# Designing a nanobody against a DUF3303 domain-containing protein

The target is a bacterial DUF3303 domain-containing protein.

Target sequence: MRMLLKVQMEVEAANRAIKDGSLPKIIQRFTEAAKPEGVWFTALGGKRTMVAVFDLASTAQIPPLAEPFFTELNASFEINPAMDAADLQAGLSKL

Starting nanobody sequence: DVQLVESGGGLVQAGGSLRLSCAASGFTIKDSFVYWGRQAPGKGREWVSGITAAINLIAYASSVKGRFTISRDNAKNTLYLQMNNLKPEDTALYYCAKWDSSGGIERDYWGQGTQVTVSS

Co-folded model of the target and the binder:
Amino acid sequence: MRMLLKVQMEVEAANRAIKDGSLPKIIQRFTEAAKPEGVWFTALGGKRTMVAVFDLASTAQIPPLAEPFFTELNASFEINPAMDAADLQAGLSKL
Amino acid sequence: DVQLVESGGGLVQAGGSLRLSCAASGFTIKDSFVYWGRQAPGKGREWVSGITAAINLIAYASSVKGRFTISRDNAKNTLYLQMNNLKPEDTALYYCAKWDSSGGIERDYWGQGTQVTVSS
Repeated sequence: MRMLLKVQMEVEAANRAIKDGSLPKIIQRFTEAAKPEGVWFTALGGKRTMVAVFDLASTAQIPPLAEPFFTELNASFEINPAMDAADLQAGLSKL
Repeated sequence: DVQLVESGGGLVQAGGSLRLSCAASGFTIKDSFVYWGRQAPGKGREWVSGITAAINLIAYASSVKGRFTISRDNAKNTLYLQMNNLKPEDTALYYCAKWDSSGGIERDYWGQGTQVTVSS
């Protein structure tokens, strides 16, 4: 199932992770595990934010995907199903 | 067997430039998180710069930002560090590393390093 992920990193934890080089490692761990089709970096609510789109094969994958962000970045982890244009069109055709 | 072999170190005057190379074998550099670290005499190891695999995220330590540039040549399986505007504080043993988190075990593989000495 295609998912939209939004991770908002706590400001001080992200600052430390940038200075000590752990932020790229945390991101690499995520990209190896989730193999996202897209990853974006932005600022939301004044916090460094990673936005990713990936295929979730099982909800059992959520805790191991989230844990590094929670424990090392004290981050929020928001995950929702996502539709592309074809998915949306297929859904709308049933109305 | 993972191997990392650094070269390009030497003695340079302050304000000068050097380009370090790291030849990798036993793995594909494009598919790995690879990075440069350094260790000055009598000090602990310091992270310098790294580049991630899939998304090519590049990061720098604040002490080198704007002066150093990391790059890689996937065809040659080689990581580079262009060091400009060198300062005596940059004097260190420079090593490249591969970080591996596969199988749930985090491990670093290190090269032996190349010495950079910056004279004032």

All structures and binding outcomes here are computed predictions, and none has been measured.

## Trial 1: F33M/S101L

Is the F33M/S101L variant worse at binding the target than the starting design, our baseline?

Result: No, it is predicted to be about equivalent. In the binder's CDR1 loop, methionine covers the same helical patch as phenylalanine, target P24, K25 and Q28. In CDR3, leucine cannot keep serine's hydrogen bond to target E32 and rests against target R29 instead. Binder T52 also gains contact with target Q28, and binder E106 forms a salt bridge to target K25. Gains and losses may cancel, and the baseline stays.

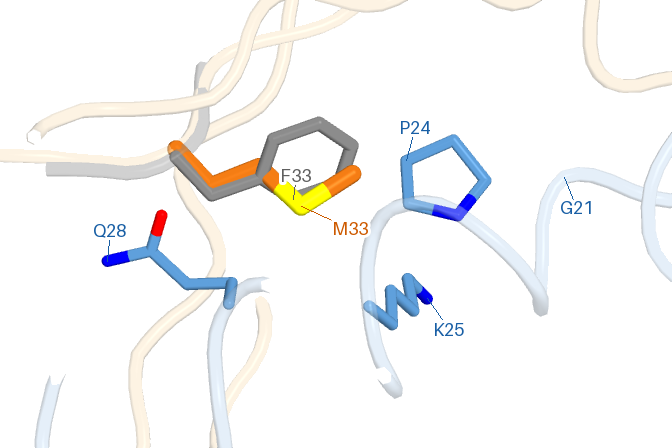
Binder F33M beside target G21, P24, K25 and Q28, with the old side chain gray, the new one orange and target residues blue. Each close-up shows one of several predicted models, with close polar atoms joined by dashes; the text counts only contacts that most of the models share.

## Trial 2: Y35F/S102F

Would Y35F/S102F leave the nanobody binding any differently from the baseline?

Result: No, predicted binding is essentially the same. Binder position 35 in CDR1 grazes target K25 with or without its hydroxyl. In CDR3, S102 only brushes target E32, and phenylalanine finds no lasting partner, so little seems to be at stake. Binder W47 and T52 gain contact with target P24 and Q28, respectively, without evident benefit. Neither change is kept.

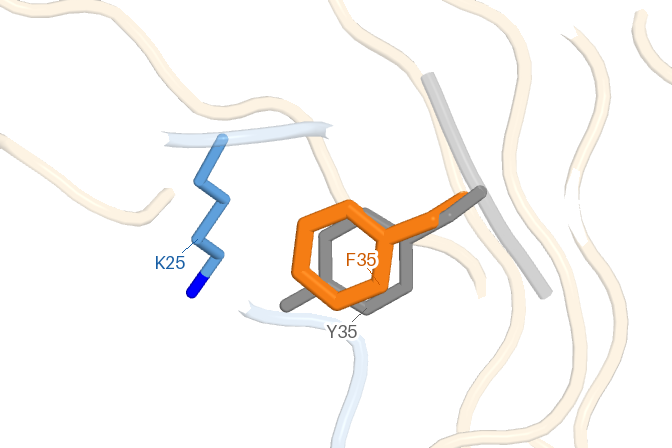
Binder Y35F beside target K25.

## Trial 3: Y35D/S101Y

Does Y35D/S101Y render the nanobody less effective at binding?

Result: Yes, it is predicted to be less effective. The variant cannot be placed reliably on the target, so its contacts are unknown. Aspartate removes the binder's ring beside target K25, while tyrosine puts a bulky ring where a small serine bonds to target E32. Either could disturb the fit, and both are dropped.

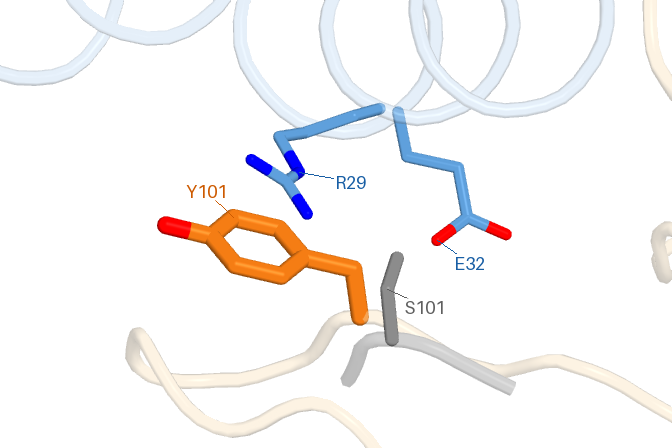
Binder S101Y beside target R29 and E32.

## Trial 4: D31N

Is binding impaired by D31N?

Result: No, it is preserved in the prediction. Binder D31 in CDR1 makes only glancing contact with target Q28, and the neutral asparagine has no persistent partner. Binder T52 picks up contact with that same glutamine. The negative charge at position 31 appears dispensable, but removing it brings no advantage, so aspartate stays.

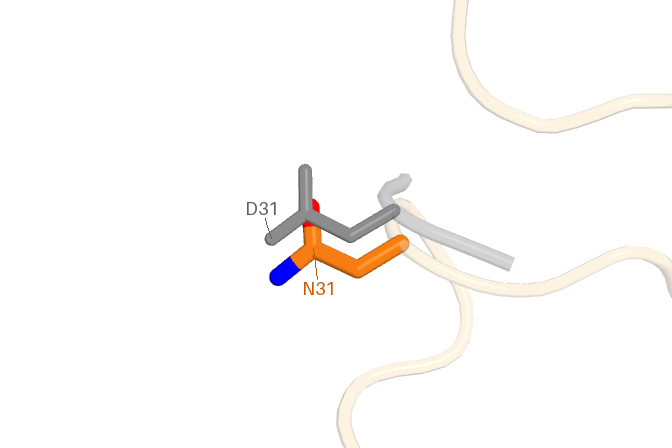
Binder D31N, with no target residue near enough to draw.

## Trial 5: F33Y/W99F

If F33Y/W99F were the only difference from the baseline, would binding remain the same?

Result: No, it is predicted to increase. Binder Y33 keeps a ring against target P24, K25 and Q28 while adding a hydroxyl. In CDR3, tryptophan spans target K25, Q28 and R29, whereas the smaller phenylalanine lies against K25 alone. Binder E106 now also nestles against target R29.

Tyrosine may suit this partly polar patch, or the smaller ring at 99 may let its neighbors settle, but we cannot separate the effects. Both changes enter the baseline.

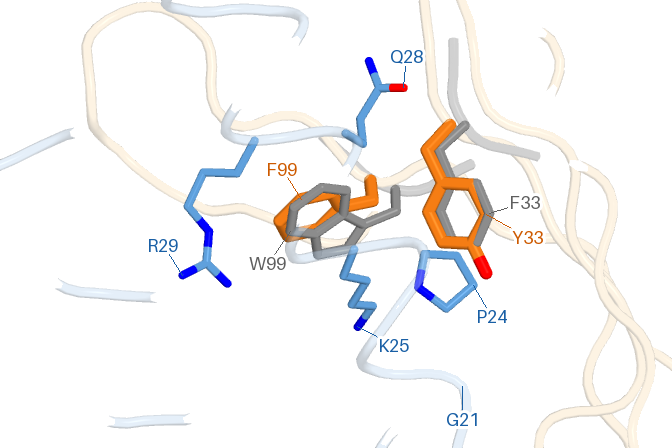
Binder F33Y/W99F beside target G21, P24, K25, Q28 and R29.

## Trial 6: I55R/E106T

Is the I55R/E106T variant worse at binding than the baseline?

Result: Yes, it is predicted to be far worse. In the baseline, binder I55 in CDR2 lies against target V39 and F41, hydrophobic strand residues, and binder E106 in CDR3 forms a salt bridge with target R29. Arginine brings charge to the greasy patch, and threonine removes the bridging acid. With no dependable model of the complex, either remains a possible cause. Neither is kept.

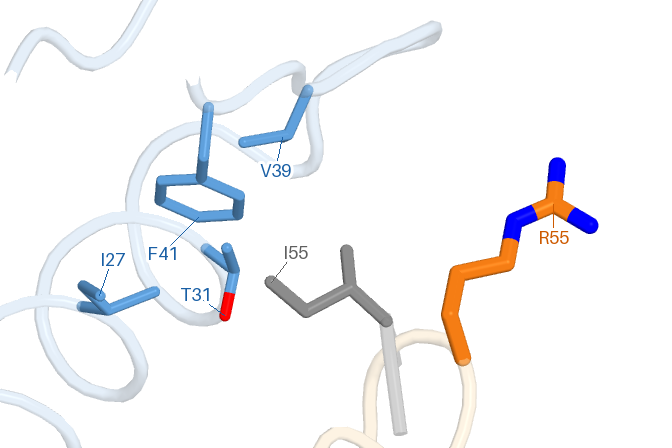
Binder I55R beside target I27, T31, V39 and F41.

## Trial 7: A53V

Would A53V leave the nanobody binding any differently?

Result: Yes, it is expected to bind more weakly. The backbone of binder A53 in CDR2 hydrogen-bonds to target Q28, whereas valine makes no stable contact. Nearby, binder T52 loses target P24 and binder I55 loses target V39, suggesting that the branched side chain shifts the loop in this setting. A new backbone hydrogen bond between binder D31 and target Q28 apparently fails to compensate. The baseline is unchanged.

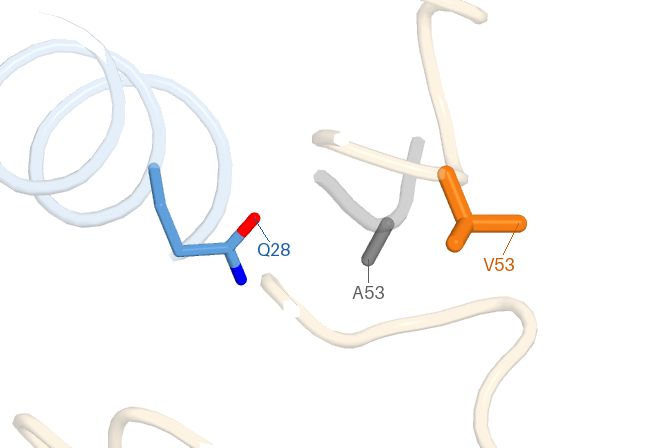
Binder A53V beside target Q28.

## Trial 8: Y33N/I55L

Does Y33N/I55L make the nanobody less effective at binding?

Result: Yes, far less effective, according to the prediction. No trustworthy bound arrangement emerges. Asparagine lacks the broad face that binder Y33 lays across target P24, K25 and Q28. Leucine is still hydrophobic, but branches differently from the isoleucine that meets target V39 and F41. The lost ring is a tempting explanation, yet the paired changes leave that open. Both are discarded.

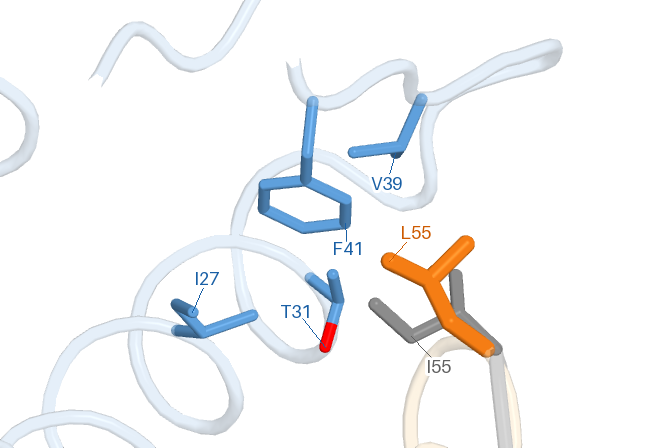
Binder I55L beside target I27, T31, V39 and F41, with the variant laid onto the earlier design's pose.

## Trial 9: S102G

Is binding impaired by S102G?

Result: No, modelled binding is preserved. Binder S102 only skims target E32, and glycine makes no sustained contact. Together with the tolerated phenylalanine in trial 2, this suggests that the side chain at this CDR3 position contributes little. Serine stays.

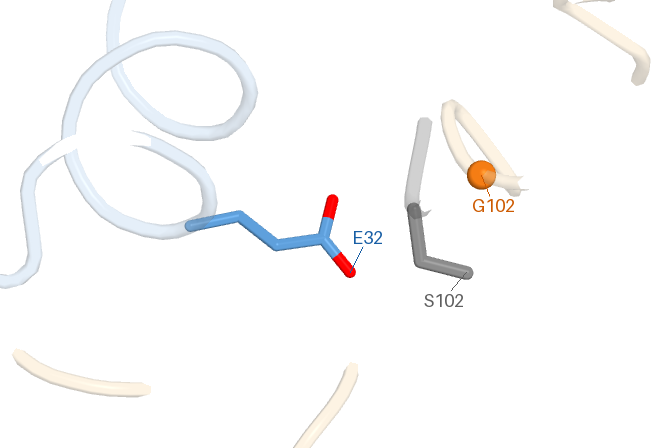
Binder S102G beside target E32.

## Trial 10: R107D

If R107D were the only difference from the baseline, would binding remain the same?

Result: No, computed binding increases. Neither arginine nor aspartate at this CDR3 position holds on to the target, so the effect looks indirect. Binder Y35 gains a hydrogen bond to target K25, binder F99 extends its reach to target Q28 and R29, and binder D100 no longer sits close to the like-charged target E32. Meanwhile, binder E106 loses its contact with target R29, salt bridge included.

Reversing the charge may reshape the loop, or may better complement the positive K25 and R29 on the target helix. R107D joins the baseline.

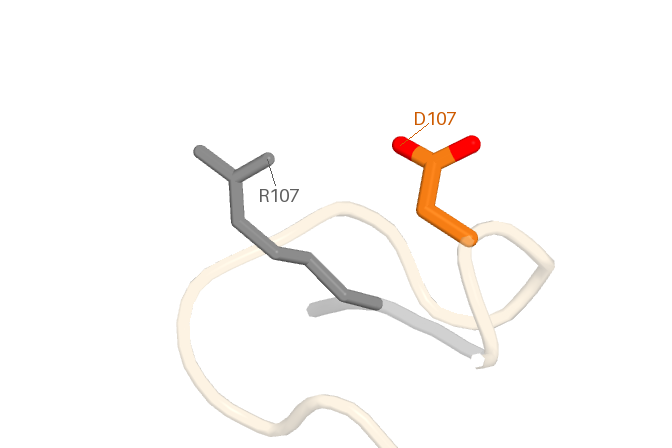
Binder R107D, with the old binder laid onto the new pose and no target residue near enough to draw.

## Trial 11: Y33H/A59E

Is the Y33H/A59E variant worse at binding than the baseline?

Result: Yes, its predicted binding is much worse. Its position on the target is uncertain, so we reason from the old contacts. Histidine offers a smaller, more polar ring to target P24, K25 and Q28. In CDR2, glutamate adds length and charge where alanine just reaches target P24, which offers no countercharge. Either could be costly, and neither is retained.

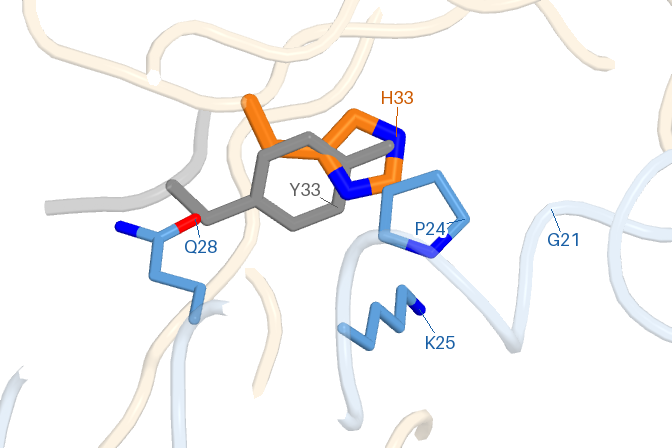
Binder Y33H beside target G21, P24, K25 and Q28.

## Trial 12: Y33M/I55M

Would Y33M/I55M leave the nanobody binding any differently?

Result: Yes, it is predicted to bind far more weakly. Flexible methionines replace the binder's ring on the target helix and its branched side chain on target V39 and F41, and no convincing complex results. Recall that M33 is tolerated in trial 1. That casts suspicion on I55M, the combination or the altered baseline, rather than showing a strict need for a ring. The baseline stands.

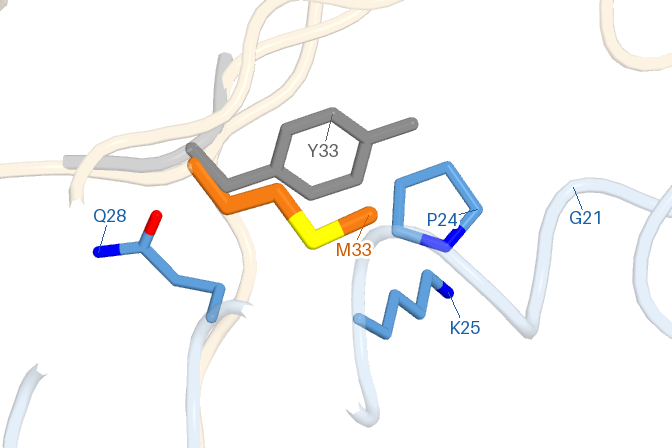
Binder Y33M beside target G21, P24, K25 and Q28, with the variant laid onto the earlier design's pose.

## Trial 13: S101H/I105W

Does S101H/I105W render the nanobody less effective at binding?

Result: Yes, it is expected to be much less effective. In the baseline, binder S101 has a hydrogen bond to target E32 and a backbone hydrogen bond to target R29, while binder I105 lightly touches target K25 and E72. Both replacements are larger and could crowd CDR3 against the target, though the variant's placement is too uncertain to confirm this. Both are dropped.

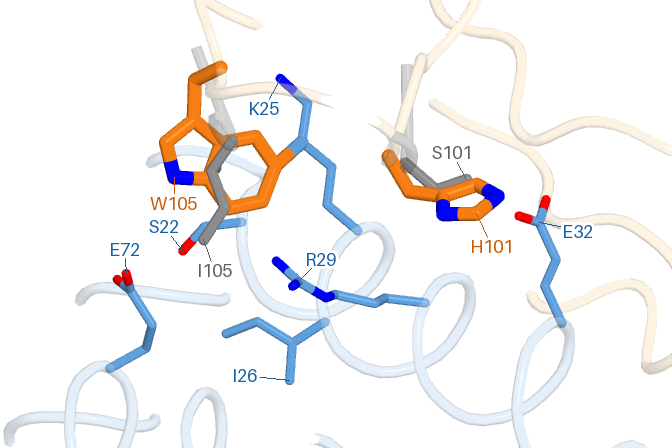
Binder S101H/I105W beside target S22, K25, I26, R29, E32 and E72.

## Trial 14: F99D/D108W

Is binding impaired by F99D/D108W?

Result: Yes, predicted binding is severely impaired. In the baseline's CDR3, F99 lies along target K25, Q28 and R29, and D108 forms a salt bridge with that K25. A lysine offers both a hydrocarbon stem and a charged tip, so a ring and an acid can each suit it. Exchanging their places probably spoils both matches, although there is no reliable structure to inspect. Neither change is kept.

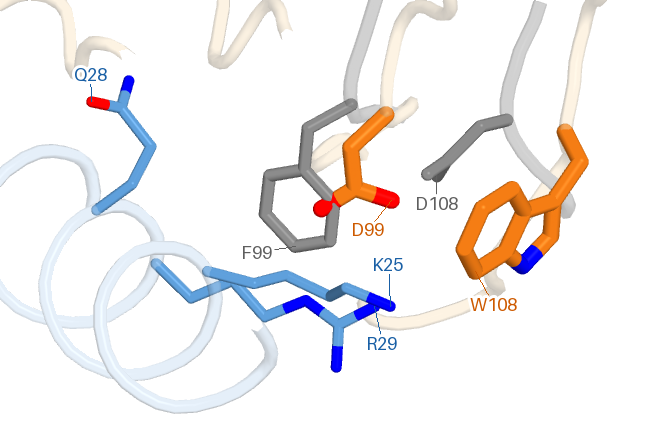
Binder F99D/D108W beside target K25, Q28 and R29.

## Trial 15: T52V/A53V

If T52V/A53V were the only difference from the baseline, would binding remain the same?

Result: No, it is predicted to increase. In CDR2, V52 replaces threonine's hydroxyl with a methyl group and contacts target Q28 as well as P24. Binder position 53 again loses its backbone hydrogen bond to target Q28, but binder D31 and Y33 now form such bonds, and binder I55 gains target T31. The binder gives up the Y35 hydrogen bond to target K25, the W47 contact with target D20 and the S101 backbone bond to target R29.

A53V alone weakens predicted binding in trial 7, so context seems to matter. V52 may help the loop accommodate V53, but T52V is never tested alone, and R107D is now present too. Both valines enter the baseline.

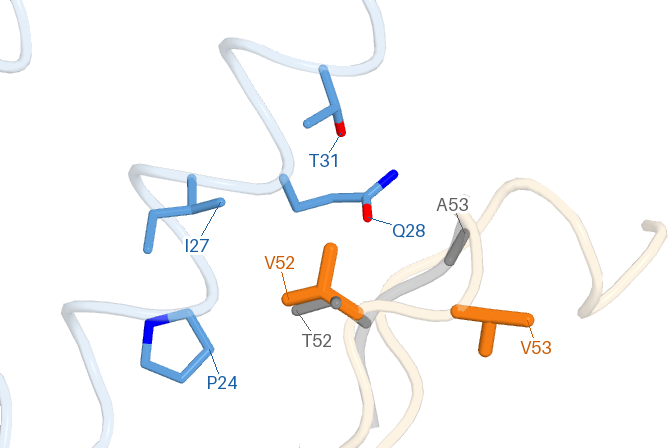
Binder T52V/A53V beside target P24, I27, Q28 and T31.

## Trial 16: Y33S/F99W

Is the Y33S/F99W variant worse at binding than the baseline?

Result: Yes, far worse in the prediction. No well-defined complex emerges. Serine is presumably too small to cover target P24, K25 and Q28 as binder Y33 does. Tryptophan enlarges the ring facing target K25, Q28 and R29, but the starting design accommodates it. Y33S is therefore the likelier cause, though it is not isolated. Both changes are discarded.

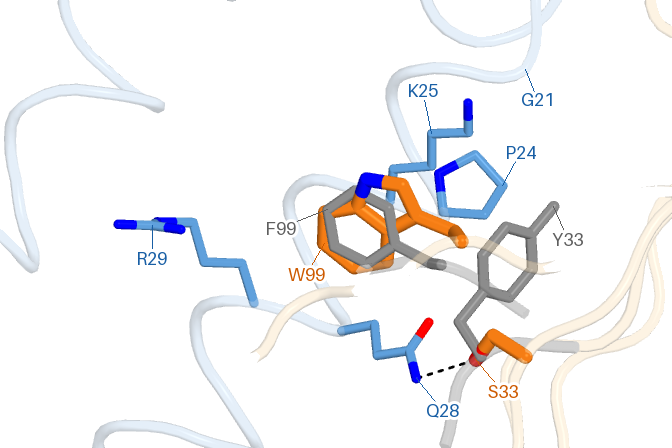
Binder Y33S/F99W beside target G21, P24, K25, Q28 and R29.

## Trial 17: E106D

Would E106D leave the nanobody binding any differently?

Result: No, essentially no differently in the model. Binder E106 in CDR3 has no lasting target contact in this baseline, and neither does the shorter aspartate. Binder W47 regains target D20, and binder S101 recovers its backbone hydrogen bond to target R29, without a discernible benefit. Glutamate stays.

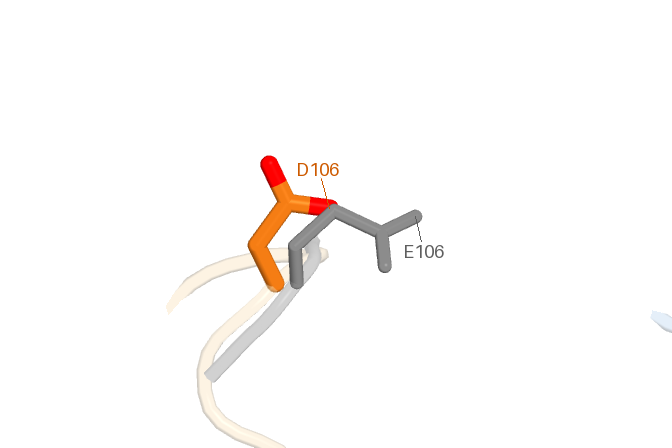
Binder E106D, with no target residue near enough to draw.

## The final design

The best design carries F33Y/T52V/A53V/W99F/R107D, from trials 5, 10 and 15. It is predicted to bind far better than the start, with moderate confidence in the modelled interface.

Final sequence: DVQLVESGGGLVQAGGSLRLSCAASGFTIKDSYVYWGRQAPGKGREWVSGIVVAINLIAYASSVKGRFTISRDNAKNTLYLQMNNLKPEDTALYYCAKFDSSGGIEDDYWGQGTQVTVSS

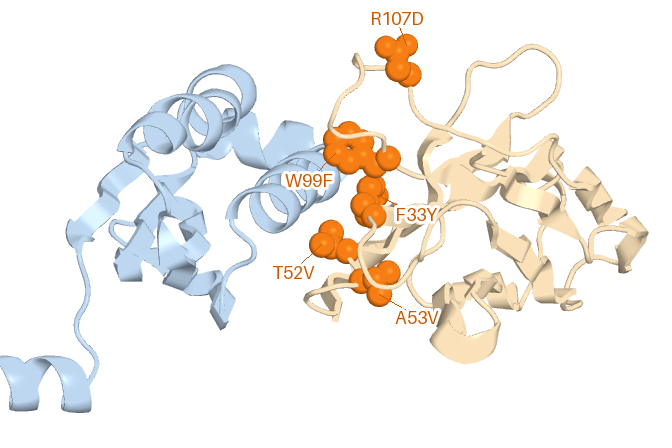
The whole final complex, with the target pale blue, the binder pale orange and side chains that differ from the start as orange spheres.

## What does this target want from a binder?

The predictions favor covering the target helix at P24, K25, Q28 and R29 with broad side chains, here binder Y33 and F99. Polar partners complete that patch: an acid at binder 108 pairs with target K25, and a small serine at binder 101 bonds to target E32. Binder Y35 also leans on target K25, and framework W47 meets target G21.

In CDR2, they favor branched hydrophobic residues. Binder V52 meets target P24 and Q28, binder I55 meets target T31 and F41, and the unvaried binder L57 meets target I27 and F41. Binder V53 is favored only in the design that also has V52 and D107, where binder D31 and Y33 make backbone hydrogen bonds with target Q28. Aspartate is preferred to arginine at binder 107, even without direct contact.

The predictions disfavor variants with small or more polar residues at binder 33, replacements for I55, acids at 35 or 59, bulky rings at 101 and 105, or an exchange of ring and acid between 99 and 108. Each of these warnings comes from paired changes, so it applies most firmly to the combinations tried.